Substitutions in a minibinder against an NlpC family hydrolase

The target is a cell wall-associated NlpC family hydrolase from Nocardioidaceae.

Target sequence: MSTIATRAAARLLVVPLLASASLFSSAPAAHADDPTGSSLVPAAEIAKDEAAEHPHHASGHDKAEEKAAKRVAKVMNTVRSRAGKPYVYGAAGPNAFDCSGLVQWVYRHVGKNLPRTSGAQAGATRRVRNPQVGDLVFFTSGGRVYHVGIYAGNHTLWHASRPGVPVRRDRIWTGSVFYGHVR

Starting binder sequence: QQESEKMKEFFAEFPEMREDFTMYVDFFRYIHPNSKLTNDELFEKFKSENKEVIEELKKEQEQ

Computed backbone of the complex, before any changes:
Amino acid sequence: MSTIATRAAARLLVVPLLASASLFSSAPAAHADDPTGSSLVPAAEIAKDEAAEHPHHASGHDKAEEKAAKRVAKVMNTVRSRAGKPYVYGAAGPNAFDCSGLVQWVYRHVGKNLPRTSGAQAGATRRVRNPQVGDLVFFTSGGRVYHVGIYAGNHTLWHASRPGVPVRRDRIWTGSVFYGHVR
Amino acid sequence: QQESEKMKEFFAEFPEMREDFTMYVDFFRYIHPNSKLTNDELFEKFKSENKEVIEELKKEQEQ
Repeated sequence: MSTIATRAAARLLVVPLLASASLFSSAPAAHADDPTGSSLVPAAEIAKDEAAEHPHHASGHDKAEEKAAKRVAKVMNTVRSRAGKPYVYGAAGPNAFDCSGLVQWVYRHVGKNLPRTSGAQAGATRRVRNPQVGDLVFFTSGGRVYHVGIYAGNHTLWHASRPGVPVRRDRIWTGSVFYGHVR
Repeated sequence: QQESEKMKEFFAEFPEMREDFTMYVDFFRYIHPNSKLTNDELFEKFKSENKEVIEELKKEQEQ
């Protein structure tokens, strides 16, 4: 499957790799070219150490990154838990949703009280050019926001779209979008 | 409805965008139930809204 490479190339997923020294082929090369300066150490030796330990003691920046990653994981686990729930106009959970109701319900579980409507949600987030998993995707027509969902990486989102379609993950099907980070 | 010849040619060149267009039309019909736009007209709107994506796919194919 070819992807839209340029969109994803600058922004891989939020760094889920707390154990980065694994001998794993998961790094798509952004950091692959000898970034540690640890040259020629056998991969097996590095892998042994990684399997047993955390990569380092956290600094202040590392703690903030861990907290953000945990929030993102909670957001995504929470929205996935609603997969299959029906769309109902005006609903905000726990067993039926409209687009902004789903977003509001999910983010409440990480202590964020977003407004009820998609337009108000857009105003309550910081606009970002390159979304990260967990950011909001706002769909526009004529300058107005008409739909919202939660960015799930790889040009996809989780959303409650319309009657007869359950909460699910879909591709972002139009370029008429912008993204918002929930502070 | 039935795909026009230019739609068939486009989706032969950019097969991954067929699902995107299907979703675009389905959602457009939900949002604008009284619209008289044809699928061909929606196809042109879809392409105009996805110019950047189309440009990037063309560049990848030229590699």

All structures and binding effects here are predicted by computation, and none is measured experimentally.

Q: In the starting binder, our first working design, M23 touches target D170 and W173, and I31 touches target Y146. What follows from M to N at position 23 with I to L at position 31?

A: The modelled interaction is about as strong, so the working design stays. The binder shifts, with N23 keeping only W173 and L31 still meeting Y146, which suggests the D170 contact is dispensable.

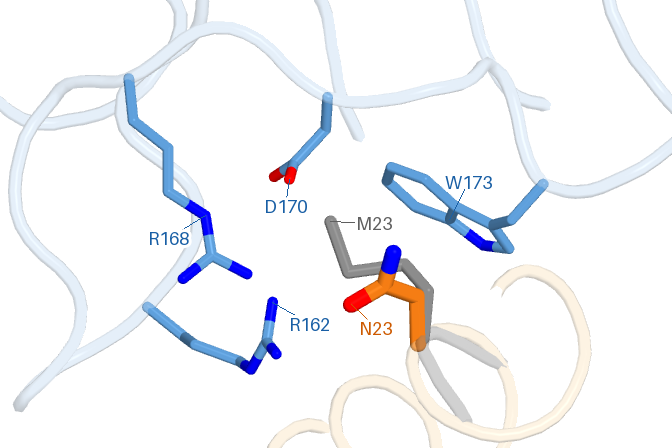
M to N at position 23 near target D170 and W173, with the old side chain gray, the new one orange and target residues blue. Throughout, dashed lines are the polar contacts of just the one model drawn; only those that persist from model to model count as bonds in the text.

Q: Binder D20 forms a salt bridge with target R171 and touches W173, while binder Y24 lies against target W173 and T174. What about D to A at position 20 with Y to I at position 24?

A: The pair is expected to reduce affinity sharply and is dropped. The binder cannot be placed reliably. Losing the charge, the ring or both could be responsible.

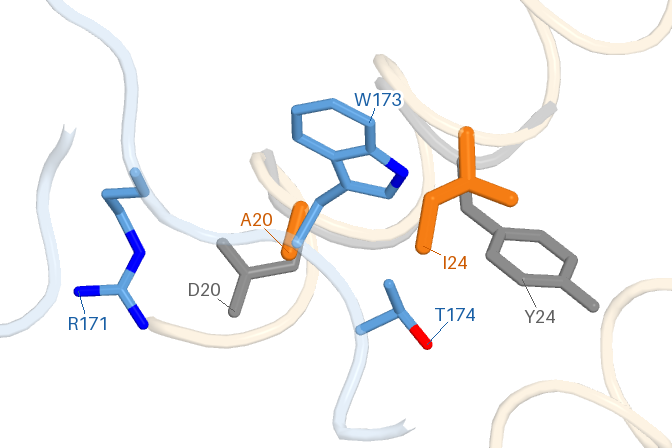
D to A at position 20 and Y to I at position 24, with target R171, W173 and T174.

Q: Binder E19 grazes target R171, and binder F46 grazes target W173. How does E to V at position 19 fare with F to R at position 46?

A: The modelled interaction gets much weaker, and the mutant is discarded. Its placement is uncertain. Such faint original contacts explain little, though F46 may support the binder's fold.

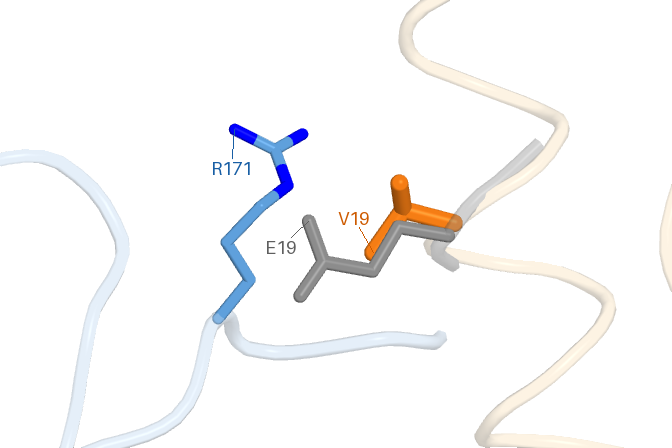
E to V at position 19, beside target R171.

Q: What does D to S at position 20 do alone, replacing the binder's acid next to target R171 and W173?

A: It is expected to reduce affinity and is not kept. No dependable complex emerges, probably because a neutral hydroxyl cannot replace the charge pairing with arginine.

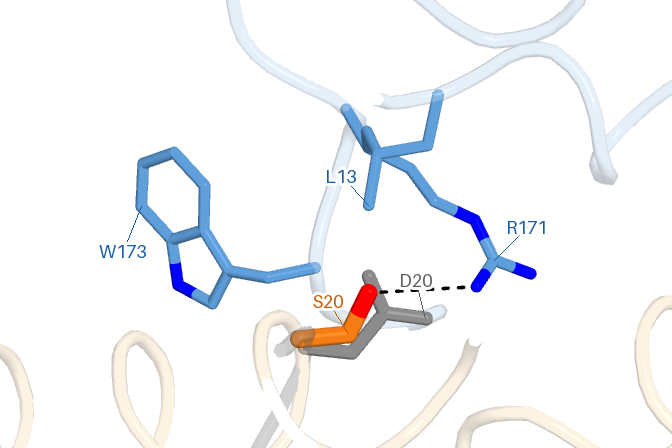
D to S at position 20, near target R171 and W173.

Q: Binder F27, on the second helix, nestles among target Y146, H147, S161, R162 and W173. What comes of F to W at position 27?

A: The modelled interaction gets far weaker, so F27 stays. The binding arrangement becomes unclear, perhaps because the larger indole ring crowds this site.

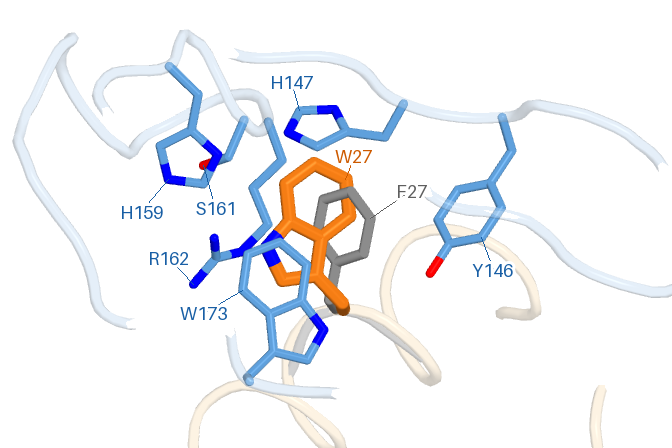
F to W at position 27, among target Y146, H147, R162 and W173.

Q: And D to I at position 20, again at the binder's contact with target R171 and W173?

A: This is expected to reduce affinity and is set aside. The binder has no trustworthy placement. With polar and hydrophobic replacements both faring worse, the negative charge probably matters.

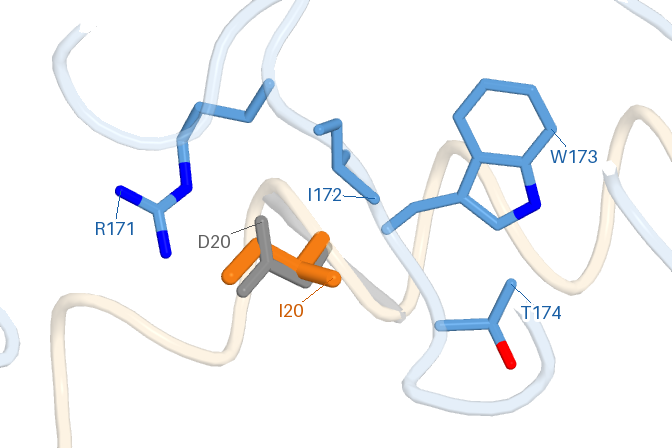
D to I at position 20, near target R171 and W173.

Q: Binder M23 rests against target D170 and W173. What happens with M to F at position 23?

A: The modelled interaction gets weaker, and methionine stays. The binder moves, and F23 touches only W173. Asparagine also gave up D170, so the ring's rigid bulk is the likelier problem.

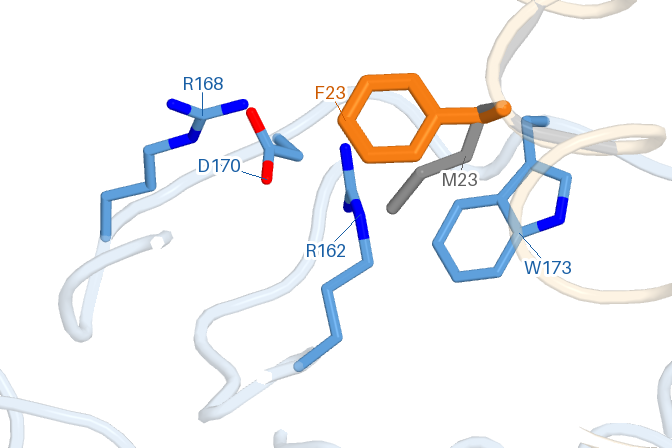
M to F at position 23, near target D170 and W173.

Q: Binder N50, on the third helix, touches target T174 and hydrogen-bonds to the backbone of G175. What is the effect of N to G at position 50?

A: It is expected to reduce affinity greatly and is rejected. The complex is poorly defined. Glycine has no side chain to reach this target loop and may also loosen the helix.

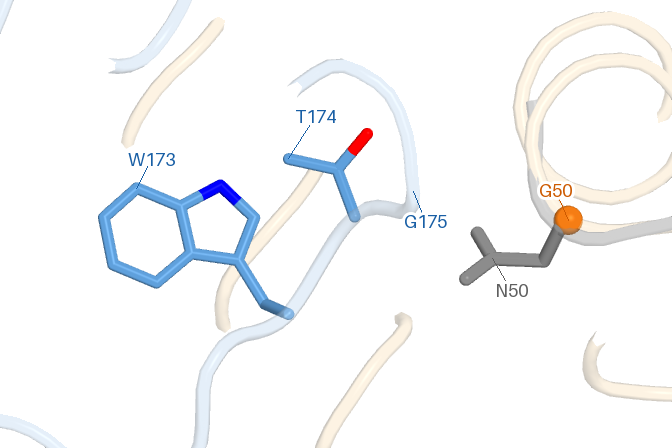
N to G at position 50, beside target T174 and G175.

Q: Binder D26 makes a salt bridge with target R162. How does D to E at position 26 compare?

A: Predicted affinity is essentially unchanged, as is the working design. The binder shifts and the longer E26 only brushes R162, so this bridge seems to contribute little.

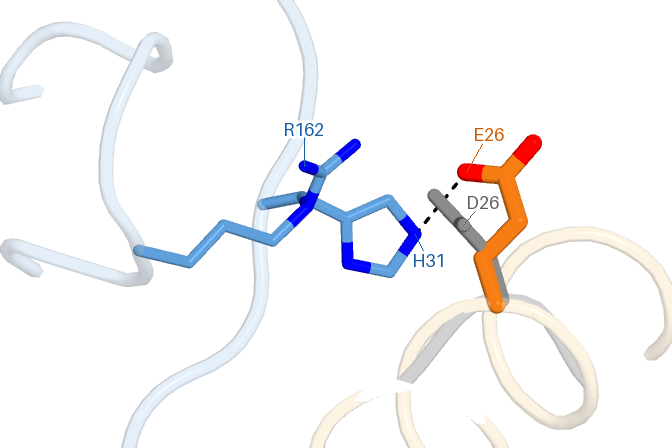
D to E at position 26, beside target R162.

Q: Binder E49 hydrogen-bonds to target T174, shares a backbone hydrogen bond with G175 and touches S176. What about E to K at position 49?

A: The modelled interaction gets much weaker, so glutamate remains. No reliable placement is found. Lysine's positive side chain cannot accept hydrogen bonds, which may make it a poor partner for this hydroxyl-rich loop.

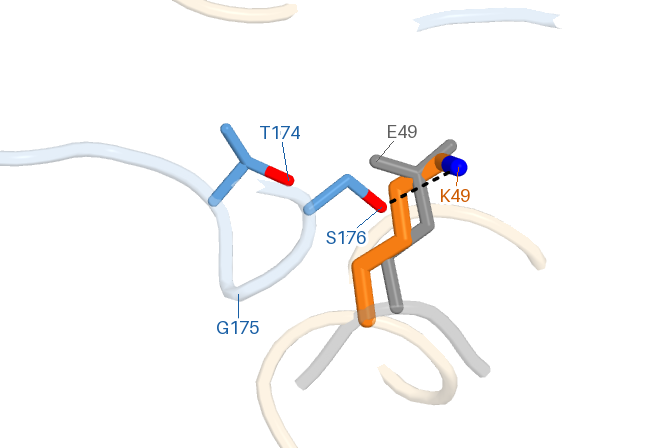
E to K at position 49, with target T174, G175 and S176.

Q: What does M to G at position 23 do to the binder where it meets target D170 and W173?

A: It is expected to reduce affinity severely and is not adopted. The binder's position is uncertain. Glycine probably leaves W173 less covered and may destabilize the helix.

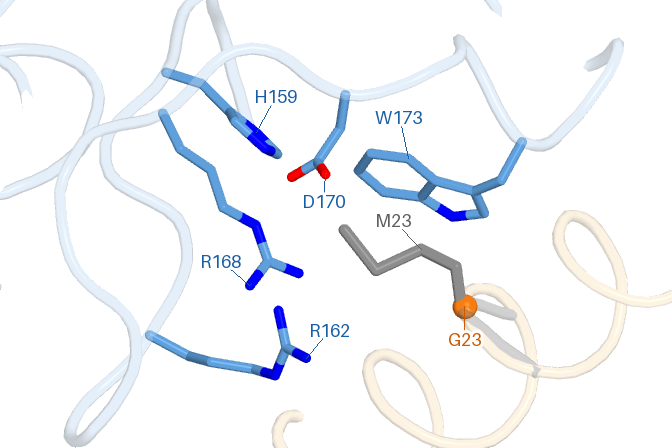
M to G at position 23, near target D170 and W173.

Q: Binder Y30 leans on target R162 and P163. What follows from Y to F at position 30?

A: The modelled interaction holds about level, and the working design is retained. In a shifted complex, F30 keeps both neighbors and reaches target Y87. The hydroxyl appears unnecessary.

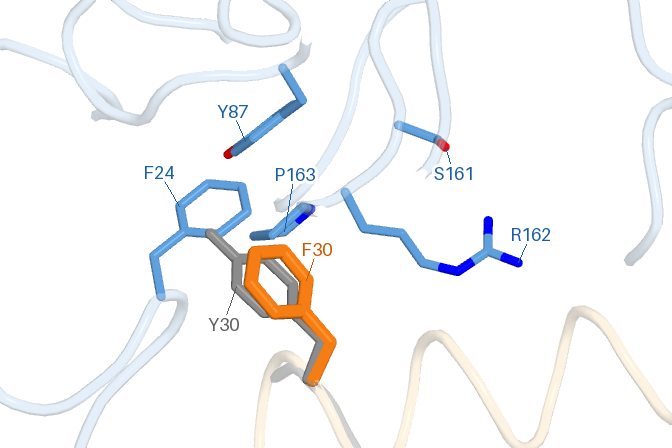
Y to F at position 30, with target Y87, R162 and P163.

Q: Binder Y24 touches target W173 and T174, and binder D26 pairs with target R162. What comes of Y to F at position 24 with D to N at position 26?

A: Little change in affinity is expected, so neither is carried forward. The binder repositions, F24 keeps only W173, and N26 hardly meets R162. The ring may be enough at 24, and the bridge again looks optional.

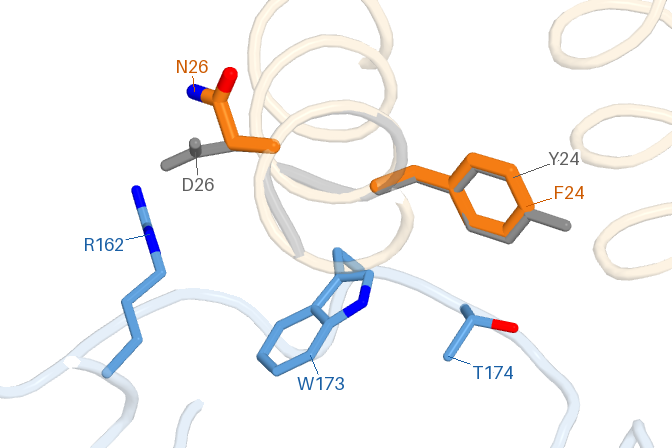
Y to F at position 24 and D to N at position 26, with target R162, W173 and T174.

Q: Binder F27 contacts target Y146, H147, S161, R162 and W173, while binder V53 has no consistent target partner. How does F to M at position 27 fare with V to I at position 53?

A: The pair is expected to enhance affinity greatly, and this mutant becomes the working design. The binder resettles with M27 against Y146, H147 and W173. I53 still lacks a regular partner, and binder N50 loses target T174. Flexible methionine may fit better, or isoleucine may firm up the fold, but neither is tested alone.

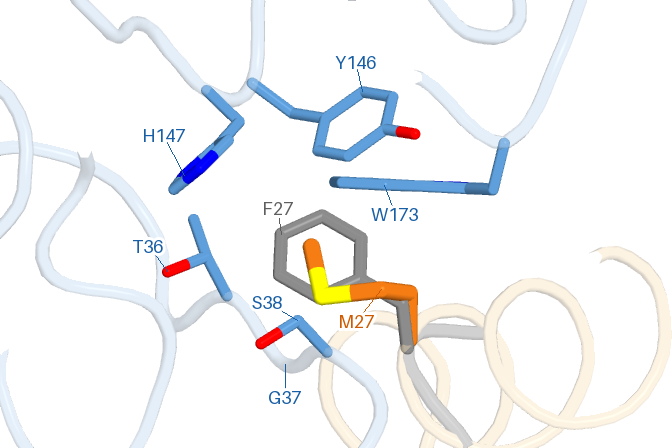
F to M at position 27, among target Y146, H147 and W173.

Q: Binder E49 now hydrogen-bonds to target T174 and S176, while binder L57 makes no lasting target contact. What about E to Q at position 49 with L to F at position 57?

A: The modelled interaction gets weaker, and both are dropped. After a shift, Q49 keeps those bonds and adds a backbone bond to G175 and contact with S176, while F57 has no steady partner. The contacts do not explain the decline, which could come from either substitution.

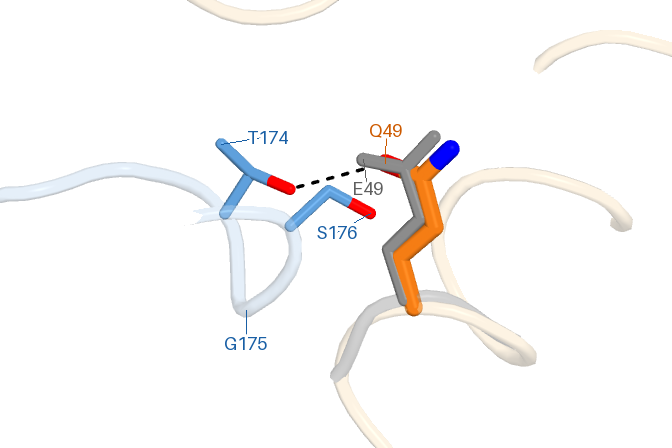
E to Q at position 49, with target T174, G175 and S176.

Q: With M27 and I53 in place, binder Y30 still touches target R162 and P163. What does Y to F at position 30 do now?

A: It is expected to enhance affinity and joins the working design. The binder adjusts, and F30 again adds target Y87. A less polar ring may suit this patch, but the same contacts earlier brought no gain, so the benefit seems to depend on the rest of the binder.

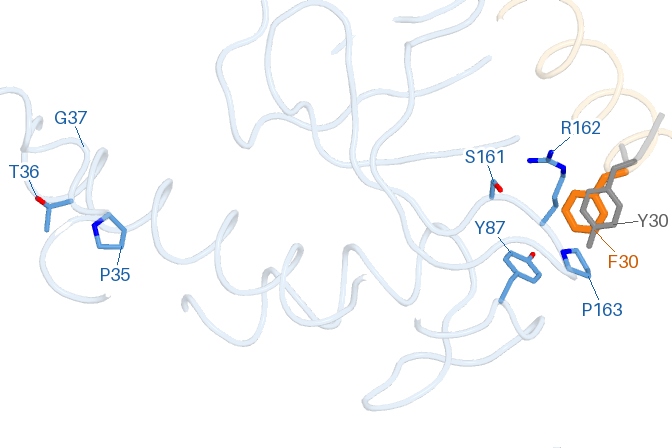
Y to F at position 30, near target Y87, R162 and P163.

The best design carries M27, F30 and I53. Its modelled interaction is far stronger than the starting binder's, and its interface is predicted with confidence.

Final binder sequence: QQESEKMKEFFAEFPEMREDFTMYVDMFRFIHPNSKLTNDELFEKFKSENKEIIEELKKEQEQ

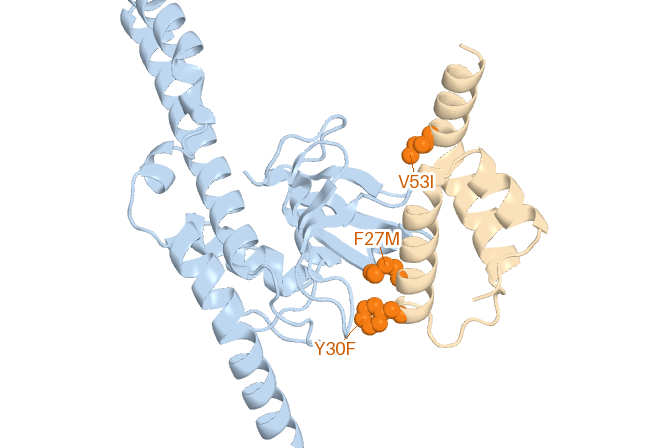
The final complex, with the target pale blue, the binder pale orange and the substituted side chains as orange spheres.

The predictions favor a binder whose second helix surrounds target W173 with D20, M23, Y24 and M27, with D20 also supplying an acid for target R171. Position 23 appears to need a flexible, moderately sized side chain, and position 24 accepts either aromatic ring tried. Methionine at 27 is favored together with I53, and in that setting so is phenylalanine at 30, against target Y87, R162 and P163. Binder I31 covers target Y146, while the acid at 26 seems optional. On the third helix, E49 and N50 provide hydrogen bonds to the target loop from T174 to S176.

The predictions argue against removing the charge at 20, glycine at 23 or 50, phenylalanine at 23, tryptophan at 27 and lysine at 49. They also disfavor V19 with R46, and Q49 with F57, though only as pairs.